Designing a minibinder against carbonic anhydrase from Aegilops tauschii

Target sequence: MVFACADSRVCPSVTLGLEPGEAFTVRNIAAMVPCYCKNKHTGVGSAIEYAVCALKVEFIVVIGHSRCGGIKALLNLKDGADDTFHFVEDWVRIGYPARKKVKDECSEMPFEEQCGVLEKVRPFAPLATYHFVLCM

Starting binder sequence: QEISIEREFDPDHGEYRLVARAGGVEVYFIPVGNGVVFEIHMDISDLEEASRLARRLLRRLIEEARAQ

Folding the sequences together gives this model.
Amino acid sequence: MVFACADSRVCPSVTLGLEPGEAFTVRNIAAMVPCYCKNKHTGVGSAIEYAVCALKVEFIVVIGHSRCGGIKALLNLKDGADDTFHFVEDWVRIGYPARKKVKDECSEMPFEEQCGVLEKVRPFAPLATYHFVLCM
Amino acid sequence: QEISIEREFDPDHGEYRLVARAGGVEVYFIPVGNGVVFEIHMDISDLEEASRLARRLLRRLIEEARAQ
């Protein structure tokens, strides 16, 4: 199974040298992997369930990239009610624990350097929980 | 490009992971329960080189993990 950013500069089949039929692929903003939740992000939840439980994929691959607009949006999130980009803001909040870590530990770095760190520390602990809950 | 492979502790997951690096590309081998997650980070300033490096690093990590 492959997760990749929806950014047009990223093409998972080119990156990995894949032919048709070789991978089950999900694309979304910033290649986020949500926590298990029956009521939120069910499109991605159904894709994970199918790949893990039905297809029994051997590997999950997550493809991140530099200069990610979704990571910038996450880092720029304001606390409180702001609905300017309701769906994008709700989506990138999946990475909020990682954002908090970067802001706590890297607050003295320039903004672009903080983005670079955040691109590499996305939370993947939910994948273990997803597999455990769905297949066991 | 010179490939480096290191074992790093990941405090967020409480486990060691293998990391392969070359040029603007990093590939992580992350054991998760009974499965494996590969995380790739690419510098998109040269997409063709990044793709070639990602495939090479992924192959090397799989070989290194099997040798452990």

Every structure and binding change described here is predicted by computer, not measured.

What happens when the binder's Glu26 goes to Ile and Leu58 to Asn? The variant comes out behind the starting design in the prediction. Glu26, on the binder's third strand, forms a salt bridge with the target's Lys120, and Ile keeps the contact without the charge. Leu58, in the binder's helix, only grazes the target's Leu16, and Asn loses that touch. Asn also suits helices poorly, but this variant cannot separate the two substitutions. The starting design remains the incumbent, the design to beat.

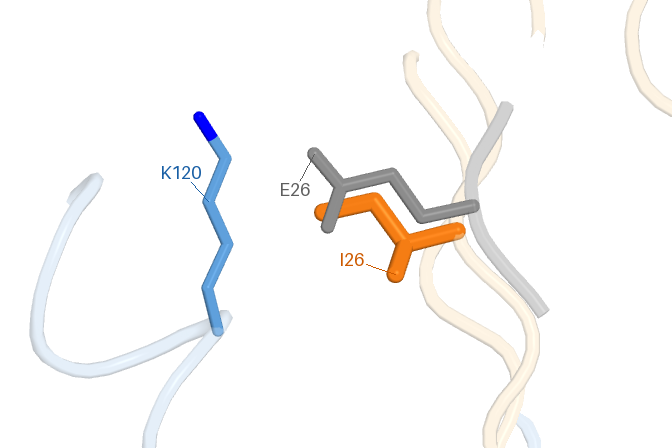
Glu26 to Ile beside the target's Lys120, with the old side chain gray, the new one orange and target residues blue. Only one of the repeated predictions is pictured each time, with dashes for its possible hydrogen bonds; the text goes by what most predictions agree on, which may be fewer bonds.

How does the binder fare with Phe38 to Trp and Glu39 to Val? The pair is predicted to be harmless, and the incumbent stays. Both sit on the binder's fourth strand, which pairs with a target strand. Like Phe, Trp lies against the target's Phe59 and Val61 and makes backbone hydrogen bonds to its Ile60 and Val62. Val39 gives up a salt bridge with the target's Arg122 and contact with its Phe124, while the binder's Asp43 gains a salt bridge with the target's Arg67, possibly compensating.

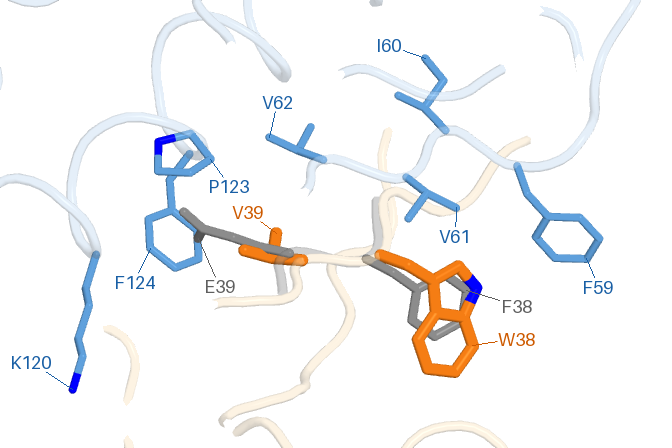
Phe38 to Trp and Glu39 to Val, with the target's Phe59 to Val62, Lys120, Pro123 and Phe124.

What about Glu26 to Asp together with Val32 to Trp? The prediction is level, so neither is kept. Asp still pairs with the target's Lys120. On the same binder strand, Val32 rests against the target's Leu127 and Ala128, whereas Trp reaches its Val52, Ile60, Phe124 and His131. That broader hydrophobic reach brings no evident advantage.

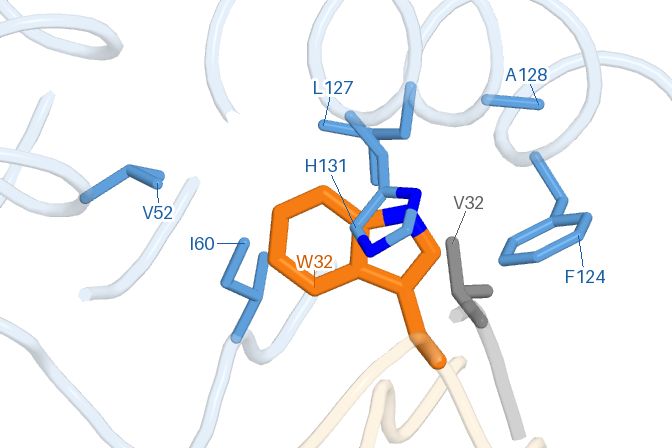
Val32 to Trp among the target's Val52, Ile60, Phe124, Leu127, Ala128 and His131.

What does Glu26 to Ile do alone? It is predicted to be harmless and leaves the incumbent in place. Ile again touches the target's Lys120 without a salt bridge, so that charge pair seems dispensable. The earlier setback therefore probably involves Leu58 to Asn, by itself or in combination.

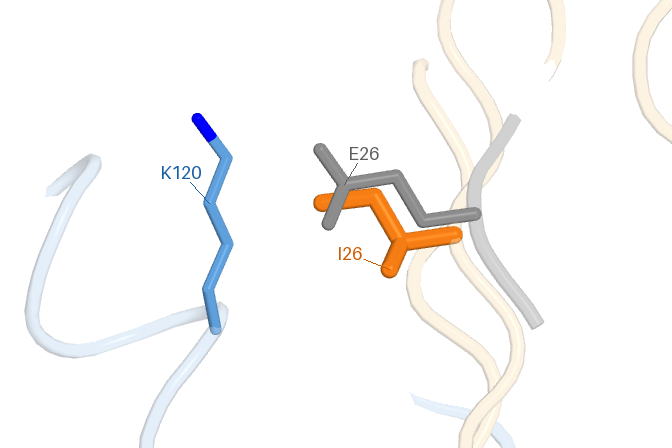
Glu26 to Ile next to the target's Lys120.

And Glu26 to Asp alone? This variant comes out neither ahead nor behind in the prediction and is set aside. The shorter acid keeps the salt bridge with the target's Lys120 but no longer lies snugly against it. Apparently either the charge pair or the close packing can go at little cost.

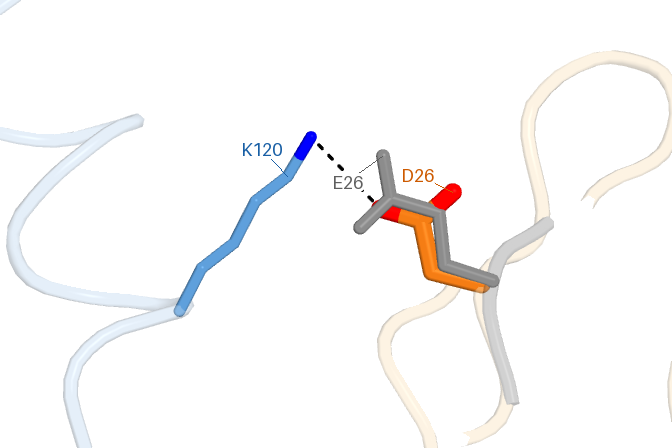
Glu26 to Asp next to the target's Lys120.

What follows from Val36 to Phe? The substitution is predicted to be helpful, and the variant becomes the incumbent. On the binder's fourth strand, both residues touch the target's Phe59 and share a backbone hydrogen bond with its Ile60. The larger, aromatic side chain plausibly covers Phe59 better, and Ile62 in the binder's helix now settles against that ring too.

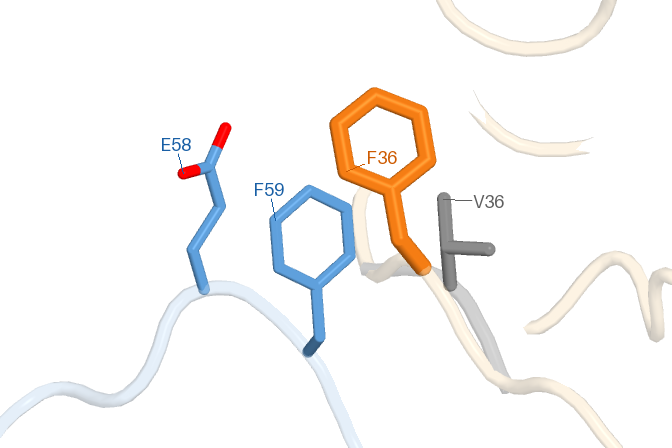
Val36 to Phe beside the target's Glu58 and Phe59.

With Phe36 in place, what comes of Arg17 to Ala and Val32 to Leu? Together they are predicted to be harmless, and the incumbent stands. Arg17, on the binder's second strand, only brushes the target's Phe124, and Ala has no lasting contact. Leu32 extends Val's contact with the target's Ala128 to its Leu127 and His131. Meanwhile the binder's Glu39 loses the target's Arg122 and Phe124, so gains and losses may cancel.

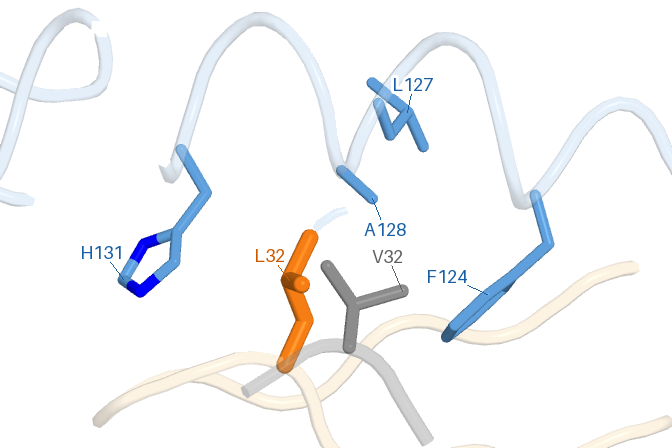
Val32 to Leu with the target's Phe124, Leu127, Ala128 and His131.

Does His13 to Tyr make a difference? The prediction shows essentially none, and His stays. This binder loop residue skims the target's Phe124 and Ala125, and Tyr finds no consistent partner. In this incumbent, the position seems to contribute little.

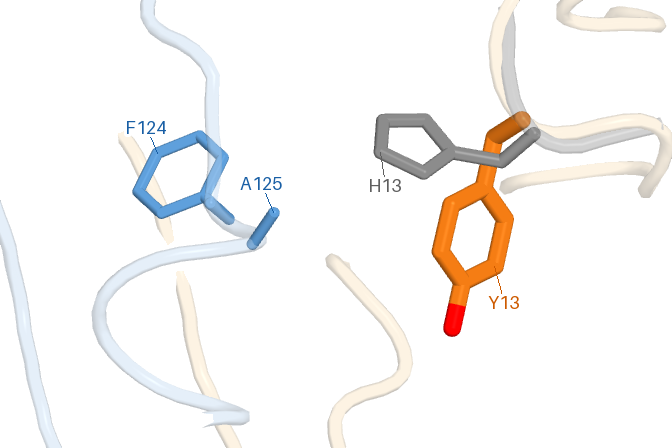
His13 to Tyr near the target's Phe124 and Ala125.

What if Asp12 goes to Glu, Arg17 to Val and Glu39 to Asp? The combination is predicted to be harmful and is dropped. In the binder's loop, Asp12 forms a salt bridge with the target's Lys101, while Glu only glances off Lys101 and Val121. Val17 loses Arg's faint contact, and Asp39 keeps both the target's Arg122 and Phe124. The broken bridge at position 12 is a plausible cause, although the binder's Arg66 also loses one with the target's Glu58, and no substitution is isolated.

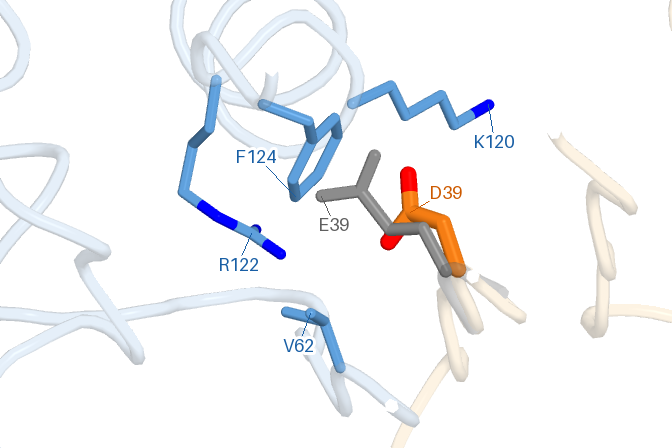
Glu39 to Asp with the target's Val62, Lys120, Arg122 and Phe124.

How do Tyr28 to Val, Phe36 to His and Ile44 to Asn play out? This variant comes out far behind in the prediction and is discarded. Val28 loses a light touch on the target's Lys120. His36 keeps the contacts of Phe but puts a more polar ring against the target's Phe59. Ile44, in the loop after the binder's fourth strand, nestles against the target's Arg9, His65 and Ser66, and Asn trades that packing for hydrogen bonds to the latter two. Reduced hydrophobic coverage at 36, 44 or both may explain the drop.

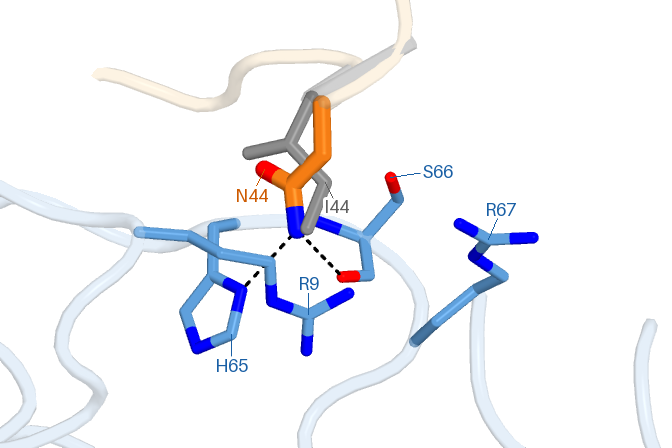
Ile44 to Asn with the target's Arg9, His65, Ser66 and Arg67.

What is the effect of Val32 to Gln? It is predicted to be harmless, and the incumbent is unchanged. Val's nonpolar contact with the target's Ala128 gives way to hydrogen bonds with the backbone of its Leu127 and Ala128. This binder position appears to accept polar and hydrophobic side chains alike.

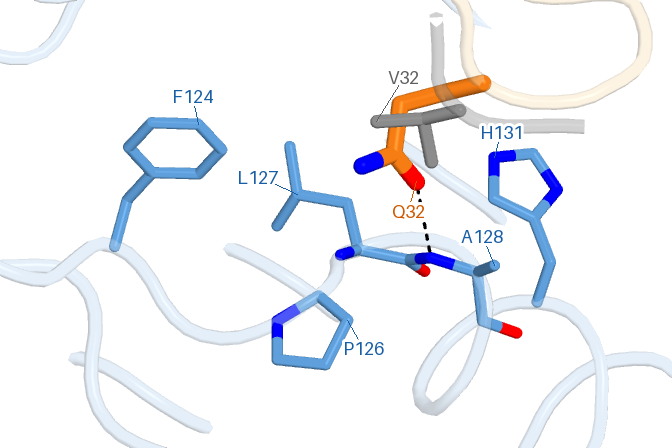
Val32 to Gln with the target's Phe124, Pro126, Leu127, Ala128 and His131.

Where do Glu26 to Tyr and Ser51 to Leu leave the design? They put it far behind in the prediction, so neither is kept. Tyr26 touches the target's Lys120 without a salt bridge, a loss already tolerated with Ile. Ser51, in the binder's helix, sits against the target's Thr15, and Leu reaches its Val14 as well, while the binder's Arg55 stops lying against Thr15. Leu may crowd this close approach between helices, though Tyr's bulk could also matter.

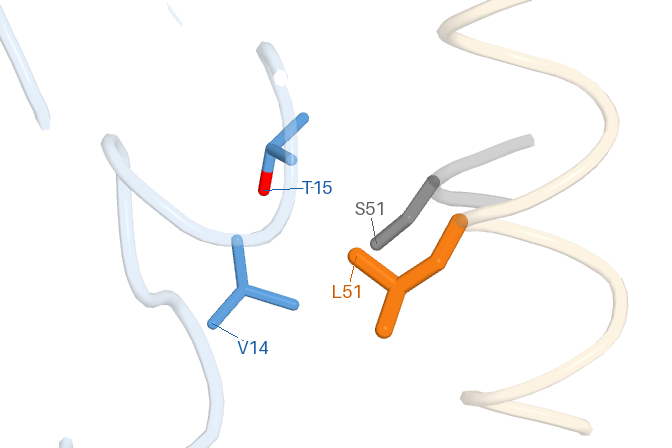
Ser51 to Leu against the target's Val14 and Thr15.

What results from Ile30 to Val, Val32 to Met and Asp43 to Leu? The set is predicted to be very harmful, and the incumbent stays. On the binder's third strand, Val30 keeps Ile's contact with the target's Phe124, and Met32 touches its Leu127 as well as Ala128. Leu43 cannot make Asp's side-chain hydrogen bond to the target's Ser66, and the nearby binder residue Leu47 slips off the target's Arg9. Given the tolerance at 32, disturbance around the loop at 43 is a reasonable but unproven explanation.

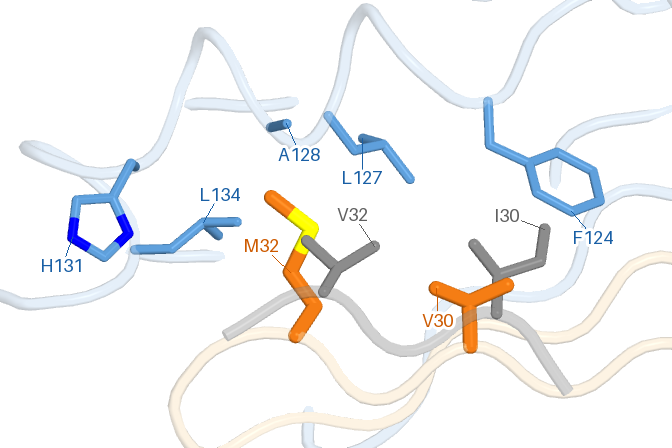
Val32 to Met and Ile30 to Val with the target's Phe124, Leu127, Ala128, His131 and Leu134.

How about His13 to Gln, Arg17 to His and Ile40 to Leu? The prediction is about even, and none carries forward. Gln13 leans on the target's Phe124, while His17 swaps a faint contact there for one with its Arg122. On the binder's fourth strand, Leu40 loses Ile's contact with the target's Val61 but retains its Ile63 and the backbone bonds to its Val62 and Gly64. A similarly sized aliphatic residue seems enough to preserve the pairing.

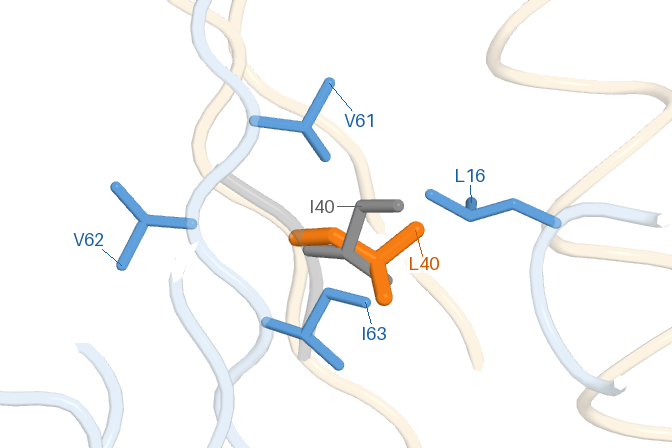
Ile40 to Leu with the target's Leu16, Val61, Val62 and Ile63.

What happens with Ile40 to Phe and Ala54 to Glu? The pair is predicted to be severely harmful and is discarded. No reliable bound arrangement emerges, so the new contacts are unknown. In the incumbent, Ile40 fits against the target's Val61 and Ile63, and Ala54, in the binder's helix, lies just within reach of its Thr15. A bulky ring or a new charge in this confined region could each be responsible.

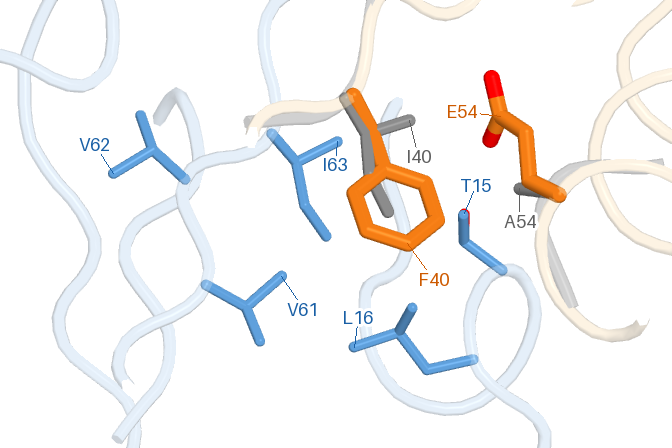
Ile40 to Phe and Ala54 to Glu with the target's Thr15, Leu16, Val61, Val62 and Ile63.

What do Gly35 to Ile, Glu39 to Asp and His41 to Tyr bring? The variant comes out ahead in the prediction and becomes the incumbent with all three. At the start of the binder's fourth strand, Gly35 has no regular partner, whereas Ile meets the target's Val52, Phe59 and Ile60. Asp39 exchanges the target's Arg122 and Phe124 for its Pro123. Tyr41 lies against the target's His65, Ser66, Glu119 and Lys120 as His does, though without the hydrogen bond to Glu119. The new hydrophobic contact at 35 is an appealing explanation, but the credit belongs to the group.

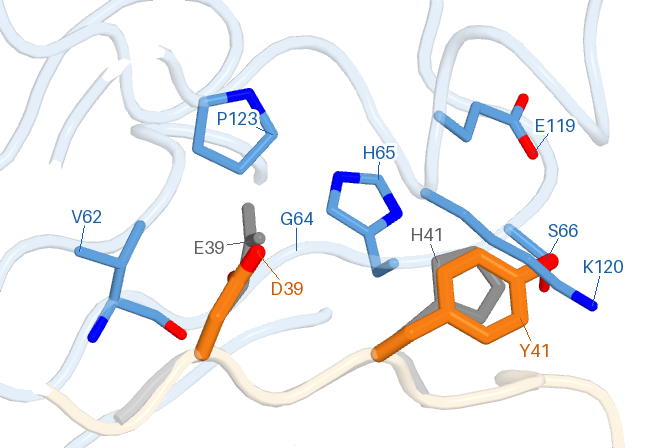
His41 to Tyr and Glu39 to Asp with the target's Val62, Gly64, His65, Ser66, Glu119, Lys120 and Pro123.

How does this incumbent respond to Val37 to Ala, Ile44 to Phe and Ile62 to Pro? The variant falls far behind in the prediction and is dropped. Binder position 37 makes only slight contact either way. Phe44 keeps the target's Arg9 but loses its His65 and Ser66, including the backbone hydrogen bond, and the binder's Leu47 also parts from Arg9. Pro62 gives up a light touch on the target's Phe59 and may distort the binder's helix. Damage to the loop, the helix or both could account for the result.

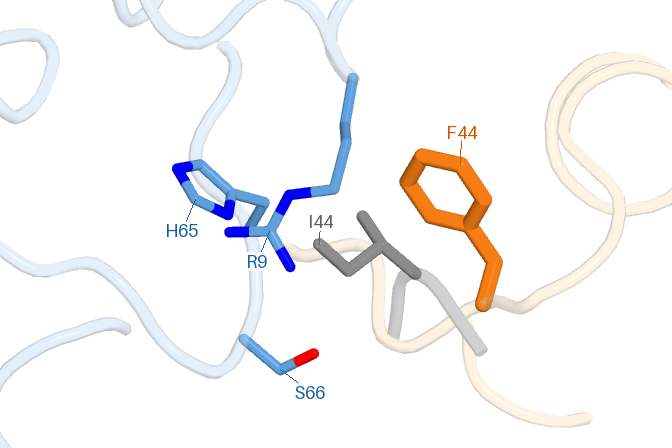
Ile44 to Phe with the target's Arg9, His65 and Ser66.

What about His13 to Tyr together with Arg17 to Ala? The pair is predicted to be helpful, and both enter the incumbent. His13 only brushes the target's Leu127, but Tyr now lies across its Phe124, Ala125 and Ala128. Position 17 has no stable contact before or after, yet the binder's Glu26 and Tyr28 newly engage the target's Arg122. Removing a positive charge may make room for that arginine. Both substitutions appeared in earlier, neutral variants, so the benefit probably depends on their pairing or on the changes adopted since.

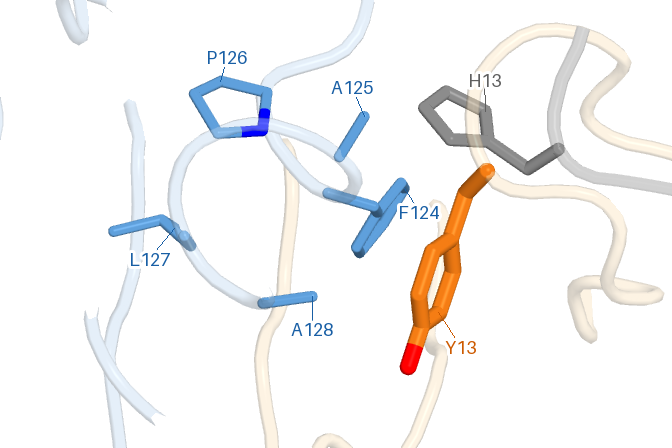
His13 to Tyr along the target's Phe124, Ala125, Pro126, Leu127 and Ala128.

This incumbent is the best design overall, far ahead of the start in the prediction and with a confidently modelled interface. It carries His13 to Tyr, Arg17 to Ala, Gly35 to Ile, Val36 to Phe, Glu39 to Asp and His41 to Tyr.

Final binder sequence: QEISIEREFDPDYGEYALVARAGGVEVYFIPVGNIFVFDIYMDISDLEEASRLARRLLRRLIEEARAQ

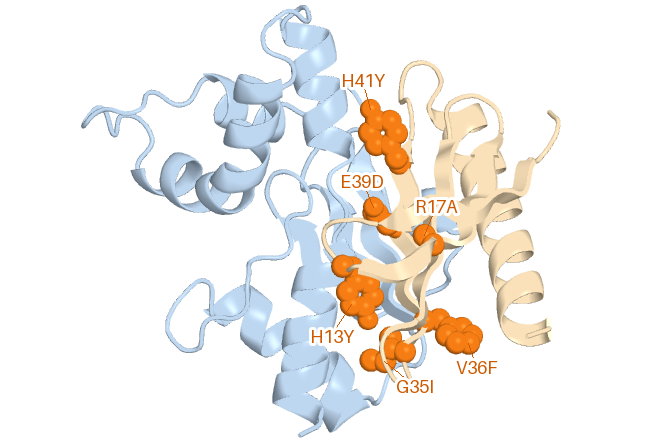
The whole final complex, with the target pale blue, the binder pale orange and the side chains that differ from the start as orange spheres.

The predictions favor a binder strand whose positions 36, 38, 40 and 42 make backbone hydrogen bonds along the target from Glu58 to Ser66. Hydrophobic side chains suit the region around the target's Phe59 and Val61: Ile at 35, an aromatic at 38, Ile or Leu at 40, and Phe at 36, the only gain traced to a single substitution. At the strand's other end, the favored design has Tyr41 against the target's His65 and Glu119, Asp43 bonding to its Ser66, and Ile44 and Leu47 covering its Arg9.

On the flanks, the predictions favor binder residues Tyr13, Tyr28 and Ile30 around the target's Phe124, with a small residue at 17. The acids at binder positions 12, 26 and 39 meet the target's Lys101, Lys120 and Arg122, although those at 26 and 39 appear replaceable and position 32 is permissive. The binder's helix rests near the target's Thr15, with small residues at 51 and 54 and Arg55 bonding to the target's backbone.

The changes to avoid are less certain, because every predicted setback involves several substitutions. The suspects in the binder are Glu at 12, His at 36, Phe at 40, loss of Asp43 or Ile44, added bulk or charge at 51 and 54, and Asn or Pro within the helix.